The starting design was a 64-residue minibinder of four helices, set against coenzyme PQQ synthesis protein D (PqqD) from Paenibacillaceae.

Target sequence: MSNINCNSVVSRTPGVVTRKEENRKFIVYNPATDEIHLLQPVAHAILKLCEYSCEVDKLASIASEEIPALGCEEGKMAVWKLLERLEQRKLVTISN

Starting binder: NARRIFAEAAERSSGEEFEALEAALRSSSSSSEKIAIIINFLLIGSEDLSEEEKREFKERALNQ

The predicted pose of the binder on its target:
């Protein structure tokens, strides 16, 4: 857990573009990094919710409640780690 | 709201891919392995896209 904690707030990075693909995936592009990423629909939902600035713990809790595969003990930690990955890709910004 | 957005995401997900994810989690014996399996499932590399597809998407994004 680098900079992230339960009180952290995450917001979507301005300028990031997403498009739904036919294979049940989402393409995400950040013009500032010129990198393309693929997200499963659940990860795209997380990114979409970050448009509204979210507390990390709340986002992880709702994801673990609504997504069966994330309902395990490790599900919330996986969401925290995913948010760190998205921040490393400059797709979200994390404030403490 | 957030619950509806996640419910829609679950509906749009491949049932076969989710079943494979759940099977991989059941066969895993450690928490750190389970966490990695979930992250790798959710955040896919762009290797599934051809270079042409990448170029076309970037072009459309820049010309919006």
């Amino acid at each position: 857990m680098s900079n992230i904690n339960c009180n952290s707030v995450v917001s979507r990075t301005p300028g990031v573009v997403t498009r739904k693909e036919e294979n049940r995936k989402f393409i995400v592009y950040n013009p500032a990094t010129d990198e393309i990423h693929l997200l499963q629909p659940v990860a795209h939902a997380i990114l979409k919710l970050c448009e509204y600035s979210c507390e990390v713990d709340k986002l992880a809790s709702i994801a673990s409640e609504e997504i069966p595969a994330l309902g395990c003990e490790e599900g919330k930690m996986a969401v925290w780690k995913l948010l760190e990955r998205l921040e490393q890709r400059k797709l979200v910004t994390i404030s403490n | 709201n957030a619950r509806r957005i996640f419910a829609e995401a679950a509906e749009r997900s491949s049932g076969e891919e989710f079943e494979a994810l759940e099977a991989a989690l059941r066969s895993s014996s450690s928490s750190s392995e389970k966490i990695a399996i979930i992250i790798n499932f959710l955040l896919i590399g762009s290797e599934d896209l051809s270079e042409e597809e990448k170029r076309e998407f970037k072009e459309r994004a820049l010309n919006q």

In the binder's first helix, Ile5 and Phe6 lay on a largely hydrophobic patch around target Ala45 and Leu49. Binder Leu42 and Ile44 formed backbone hydrogen bonds with target Gln40 and Leu38, and the fourth helix covered target strand residues Ile27, Tyr29 and Ile36. All structures and outcomes here are computed predictions, unverified by measurement.

The Ile5 to Asn and Leu62 to Tyr variant, modelled with the target, seemed a weaker binder than the start, which remained the baseline. Tyr62 hydrogen-bonded to target Tyr29, but Asn5 lost the packing on target Ala45, Lys48 and Leu49. That loss may have outweighed the new bond.

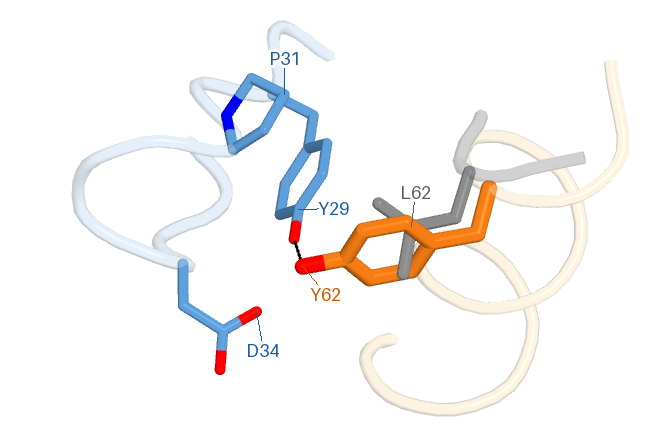
Leu62 to Tyr, with the old side chain gray, the new one orange, and target Tyr29, Pro31 and Asp34 blue. Dashes in these pictures mark polar contacts in a single prediction; the text goes by what most predictions agree on, which may be fewer bonds.

Following Ile39 to Val, the complex was predicted to be more stable, and this variant became the baseline. Valine kept target Ala78 and Lys81 as neighbours and added Arg85, suggesting that the shorter side chain fitted this helix better.

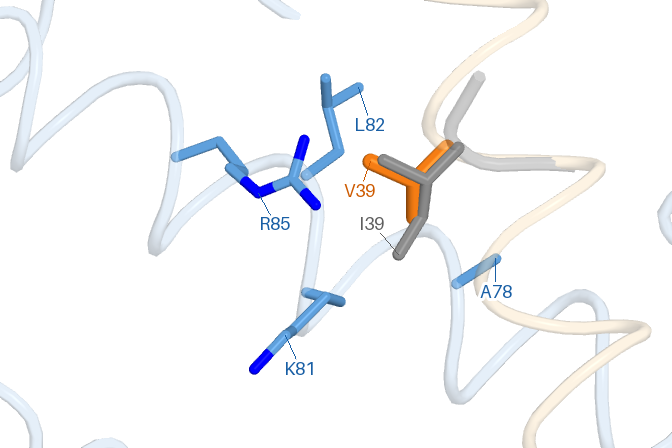
Ile39 to Val beside target Ala78, Lys81, Leu82 and Arg85.

The binder bearing Phe41 to Asp and Leu42 to Thr was expected to stick less well than the baseline and was discarded. Asp41 only grazed target Gln40, while Thr42 lost the backbone bond to it and the packing on target Val42. Small polar residues probably covered this surface poorly.

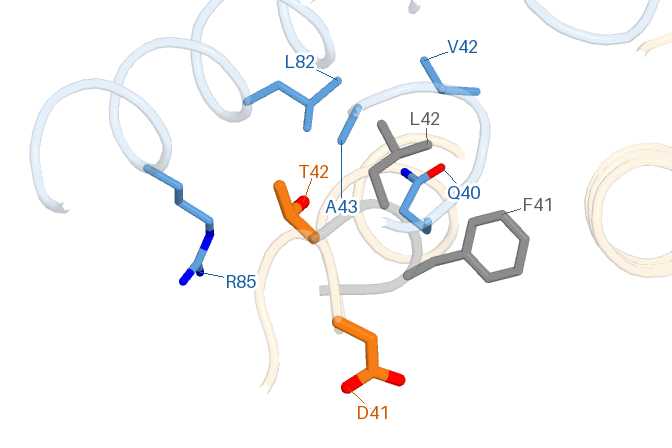
Phe41 to Asp and Leu42 to Thr near target Gln40, Val42, Leu82 and Arg85.

Per the model, Phe6 to Arg with Phe57 to Ile probably impaired recognition, so neither was kept. Arg6 left the hydrophobic patch for a salt bridge with target Glu22, and Ile57 lost target Glu21 and Leu38. The cost of burying a charge may explain the altered pose.

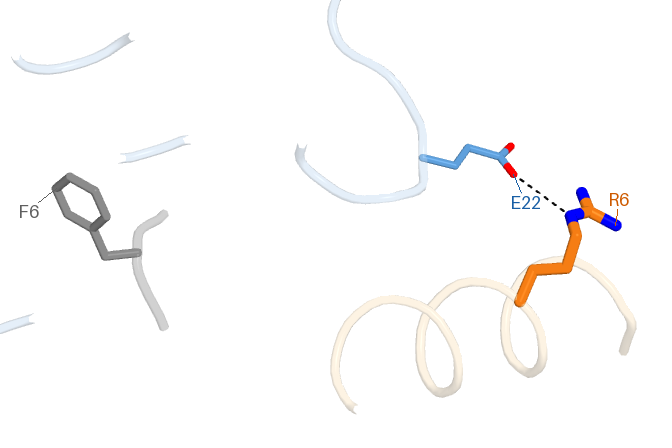
Phe6 to Arg with target Glu22, the old binder overlaid on the new pose.

Introducing Phe41 to Leu and Lys58 to Arg greatly decreased predicted affinity, and the baseline stood. Leu41 scarcely reached target Gln40, and binder Phe6 lost target Val42 and Leu59, although Arg58 preserved the salt bridge to target Asp34. These changes did not fully explain so large a drop.

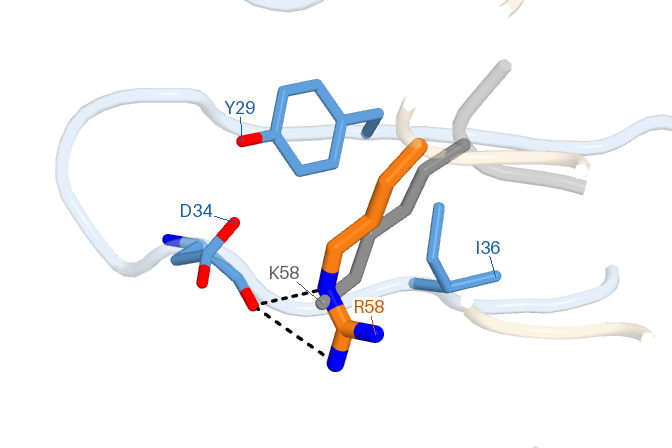
Lys58 to Arg beside target Tyr29, Asp34 and Ile36.

The Arg12 to Glu and Ala36 to Asp variant appeared a stronger binder when modelled, and became the baseline. Arg12 had sat near the like charge of target Lys20, whereas Glu12 formed a salt bridge with it. Asp36 only brushed target Lys81 and Arg85. Both acids plausibly complemented these positive charges, but their contributions were not separated.

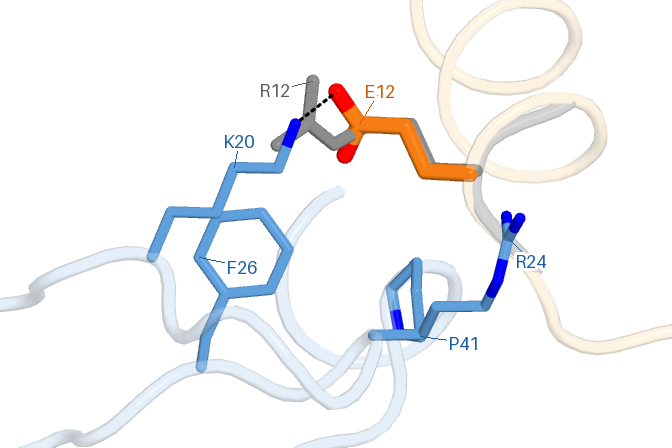
Arg12 to Glu among target Lys20, Arg24, Phe26 and Pro41.

After Phe6 to Ile and Lys58 to Tyr, the modelled complex was less stable, and both were dropped. Ile6 no longer reached target Ala45, Ile46, Leu59 or Ile62, and Tyr58 gave up the salt bridge to target Asp34. Either substitution could have been responsible.

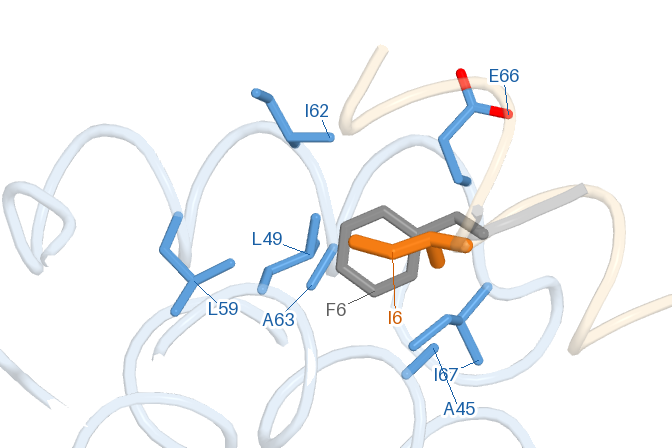
Phe6 to Ile against target Ala45, Leu49, Leu59 and Ile62.

The binder carrying Phe18 to Met and Phe57 to Leu was predicted to stick better than the baseline and replaced it. Met18 drew away from target Ala69, and Leu57 kept target Ile27 and Ile36 but lost Leu38. The benefit may have been indirect, since binder Ser46 gained a hydrogen bond to the backbone of target Ile36, and binder Ile44 met target Lys25.

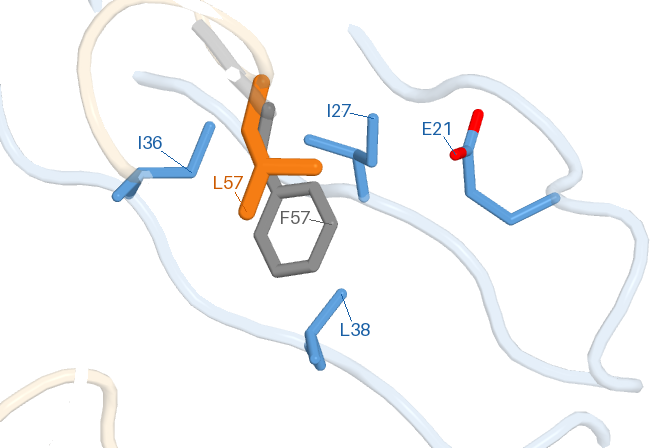
Phe57 to Leu beside target Glu21, Ile27, Ile36 and Leu38.

According to the model, Phe6 to Trp with Leu42 to Phe probably weakened recognition, and the pair was rejected. Both kept their positions' contacts, with Trp6 adding target Val42 and Phe42 adding target Leu70. However, binder Ala2 lost target Leu49 and Ile62, so the extra bulk may have displaced nearby packing.

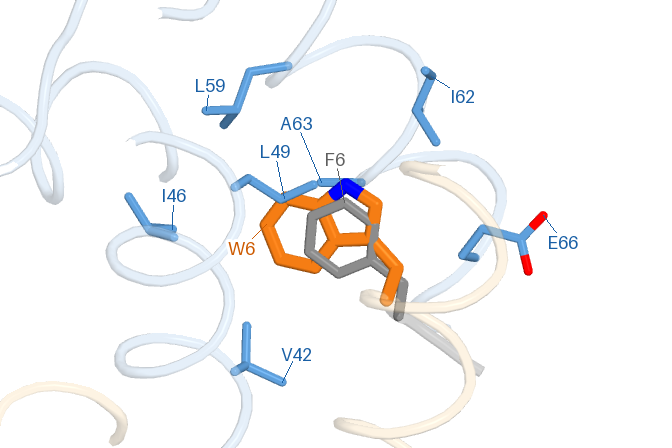
Phe6 to Trp among target Val42, Ile46, Leu49 and Ile62.

Introducing Ile5 to Val left predicted affinity about unchanged, and the baseline kept isoleucine. Valine lost target Lys48 but held Ala45 and Leu49, apparently the more important partners.

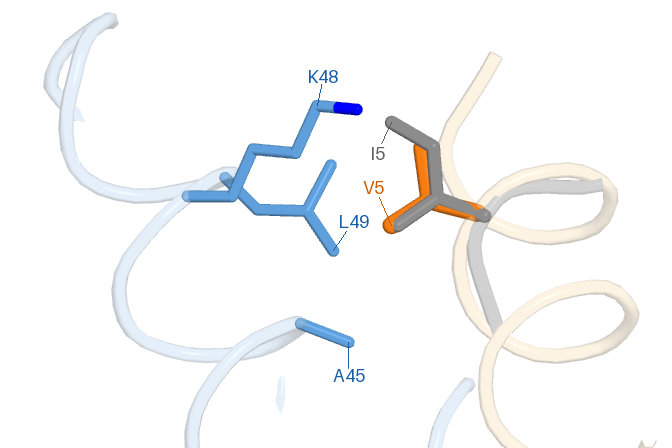
Ile5 to Val against target Ala45, Lys48 and Leu49.

The Ser31 to Tyr and Phe41 to His variant seemed a weaker binder in the modelled complex and was set aside. Tyr31 rested on target Glu74 without serine's hydrogen bond, while His41 still met target Gln40. Binder Ser46 also lost its bond to target Ile36, so poorer hydrogen bonding may have contributed.

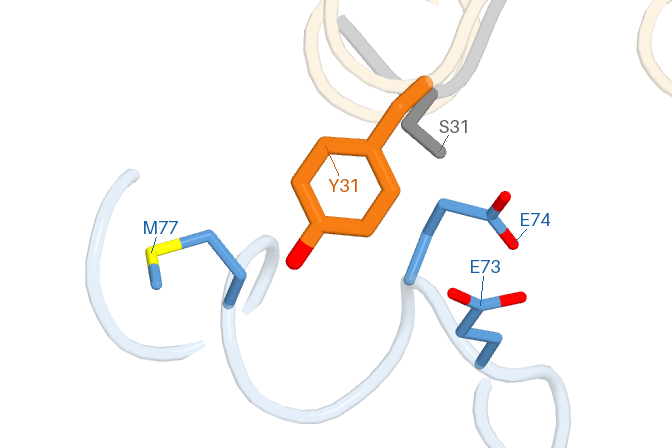
Ser31 to Tyr near target Glu73, Glu74 and Met77.

Following Leu42 to Tyr and Lys58 to Tyr, the complex was computed to be far less stable, and neither was retained. Tyr42 kept leucine's contacts, but Tyr58 lost all contact with target Asp34. Binder Leu21 and Ile38 also parted from target Ala69 and Leu70, perhaps because the larger rings shifted the binder.

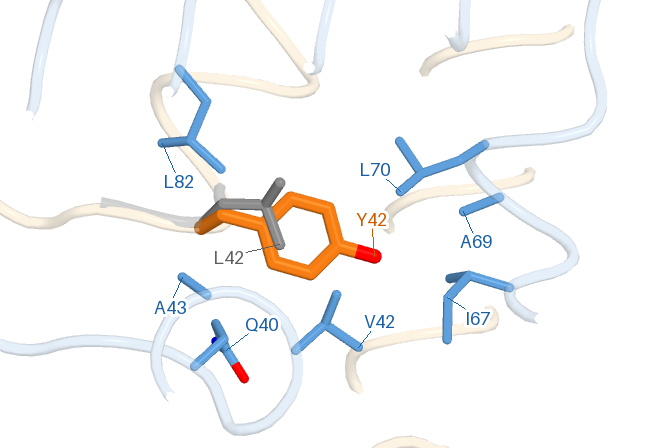
Leu42 to Tyr among target Gln40, Val42, Leu70 and Leu82.

The binder bearing Glu11 to Arg and Lys58 to Val was expected to stick about as well as the baseline, which stayed in place. Binder position 11 still only skimmed target Arg24. Val58 lay on target Tyr29 and Ile36 without bridging to Asp34, suggesting that this salt bridge was dispensable and that its loss alone did not explain the Tyr58 variants.

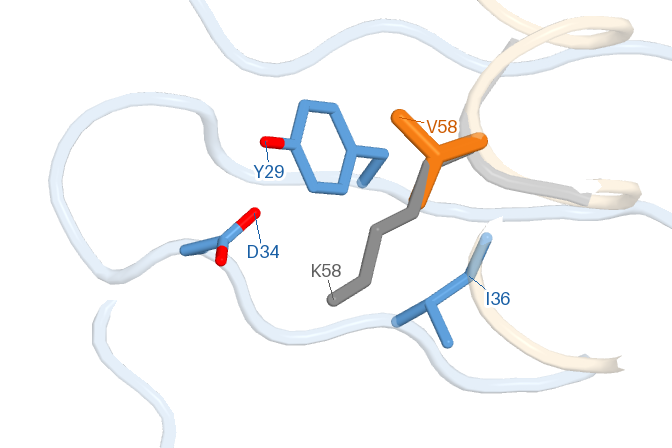
Lys58 to Val beside target Tyr29, Asp34 and Ile36.

Per the model, Arg3 to His probably left recognition intact, and the baseline was unchanged. Salt bridges to target Glu65 and Glu66 gave way to a hydrogen bond with Glu66 and packing on target Ile62, apparently an even exchange.

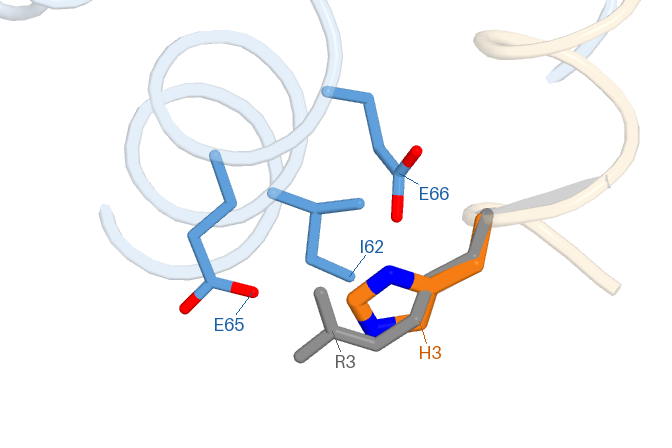
Arg3 to His near target Ile62, Glu65 and Glu66.

Introducing Phe6 to Ile and Ser14 to Asp made little difference to predicted affinity, and neither was adopted. Ile6 covered less of the patch but retained target Ala45, Ile46 and Leu49, while Asp14 settled against target Arg24. Either isoleucine sufficed here or Asp14 compensated for it.

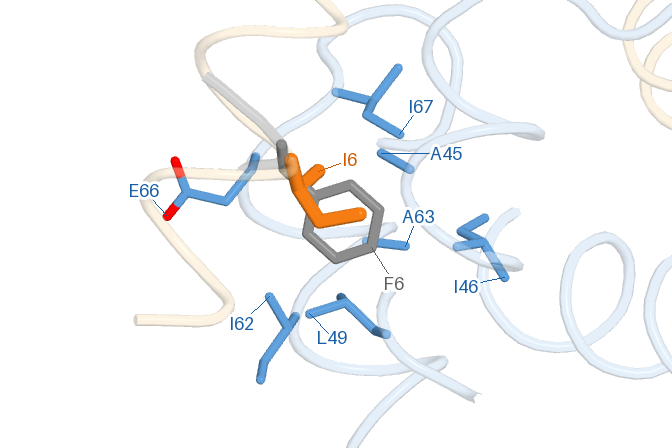
Phe6 to Ile against target Ala45, Ile46, Leu49 and Ile67.

The Glu17 to Asp variant, as modelled, seemed no different as a binder and was not carried forward. The shorter acid kept the salt bridge to target Lys25 and added a hydrogen bond to target Gln40, so charge probably mattered more than length.

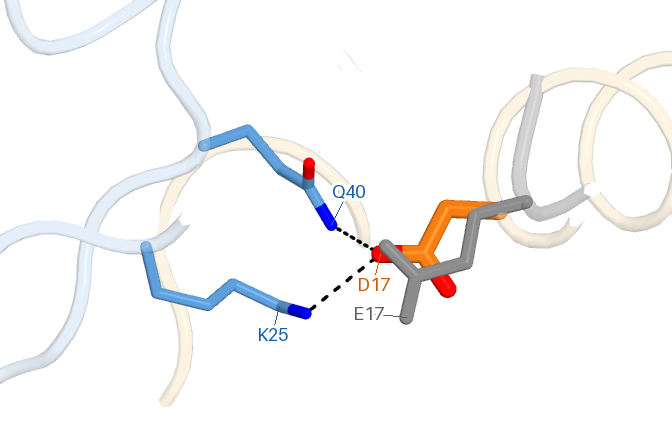
Glu17 to Asp beside target Lys25 and Gln40.

After Leu25 to Met and Phe41 to Ile, the predicted complex was less stable, and the baseline held. Met25 gained packing on target Leu70, Cys72 and Glu74, but Ile41 hardly met target Gln40, and binder Glu17 lost its salt bridge to target Lys25. The losses may have outweighed the new packing.

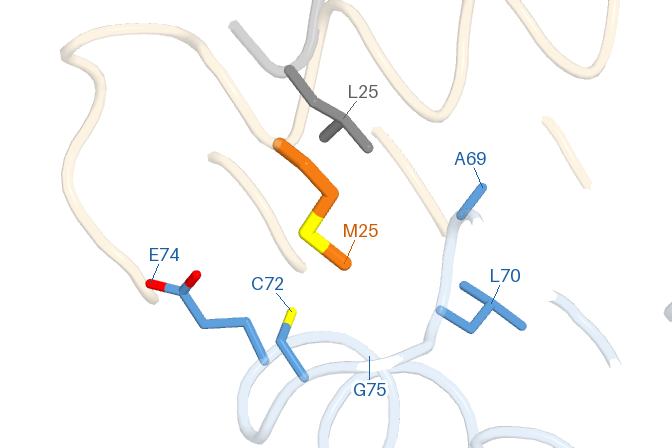
Leu25 to Met near target Ala69, Leu70, Cys72 and Glu74.

The best design overall combined Arg12 to Glu, Phe18 to Met, Ala36 to Asp, Ile39 to Val and Phe57 to Leu. It was predicted to bind far better than the start, with a confidently modelled interface.

Final binder: NARRIFAEAAEESSGEEMEALEAALRSSSSSSEKIDIIVNFLLIGSEDLSEEEKRELKERALNQ

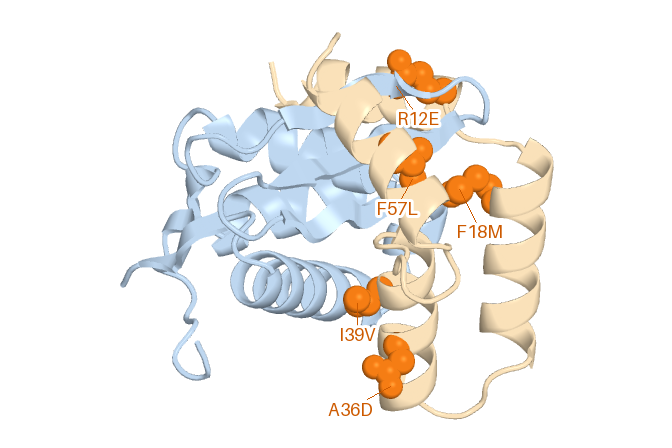
The final complex, with the target pale blue, the binder pale orange and the substituted side chains as orange spheres.

Against this target, the predictions favored hydrophobic residues at binder positions 5 and 6 for the patch around target Leu49, and valine over isoleucine at binder position 39. They favored keeping binder Phe41 and Leu42 beside target Gln40, since every variant replacing either fared worse, although none did so as a single substitution. Hydrogen bonds from binder Leu42, Ile44 and Ser46 to the target backbone secured the centre of the modelled interface.

The model also preferred acids at binder positions 12 and 36, facing target Lys20 and Lys81, and binder Met18 with Leu57 in place of phenylalanines, each supported only as a pair. Binder position 58 accepted lysine or valine against target Tyr29 and Ile36. On the evidence of paired substitutions, the binder residues to avoid were asparagine at 5, arginine or tryptophan at 6, tyrosine at 31, small polar or aromatic residues at 42, and tyrosine or arginine at 58.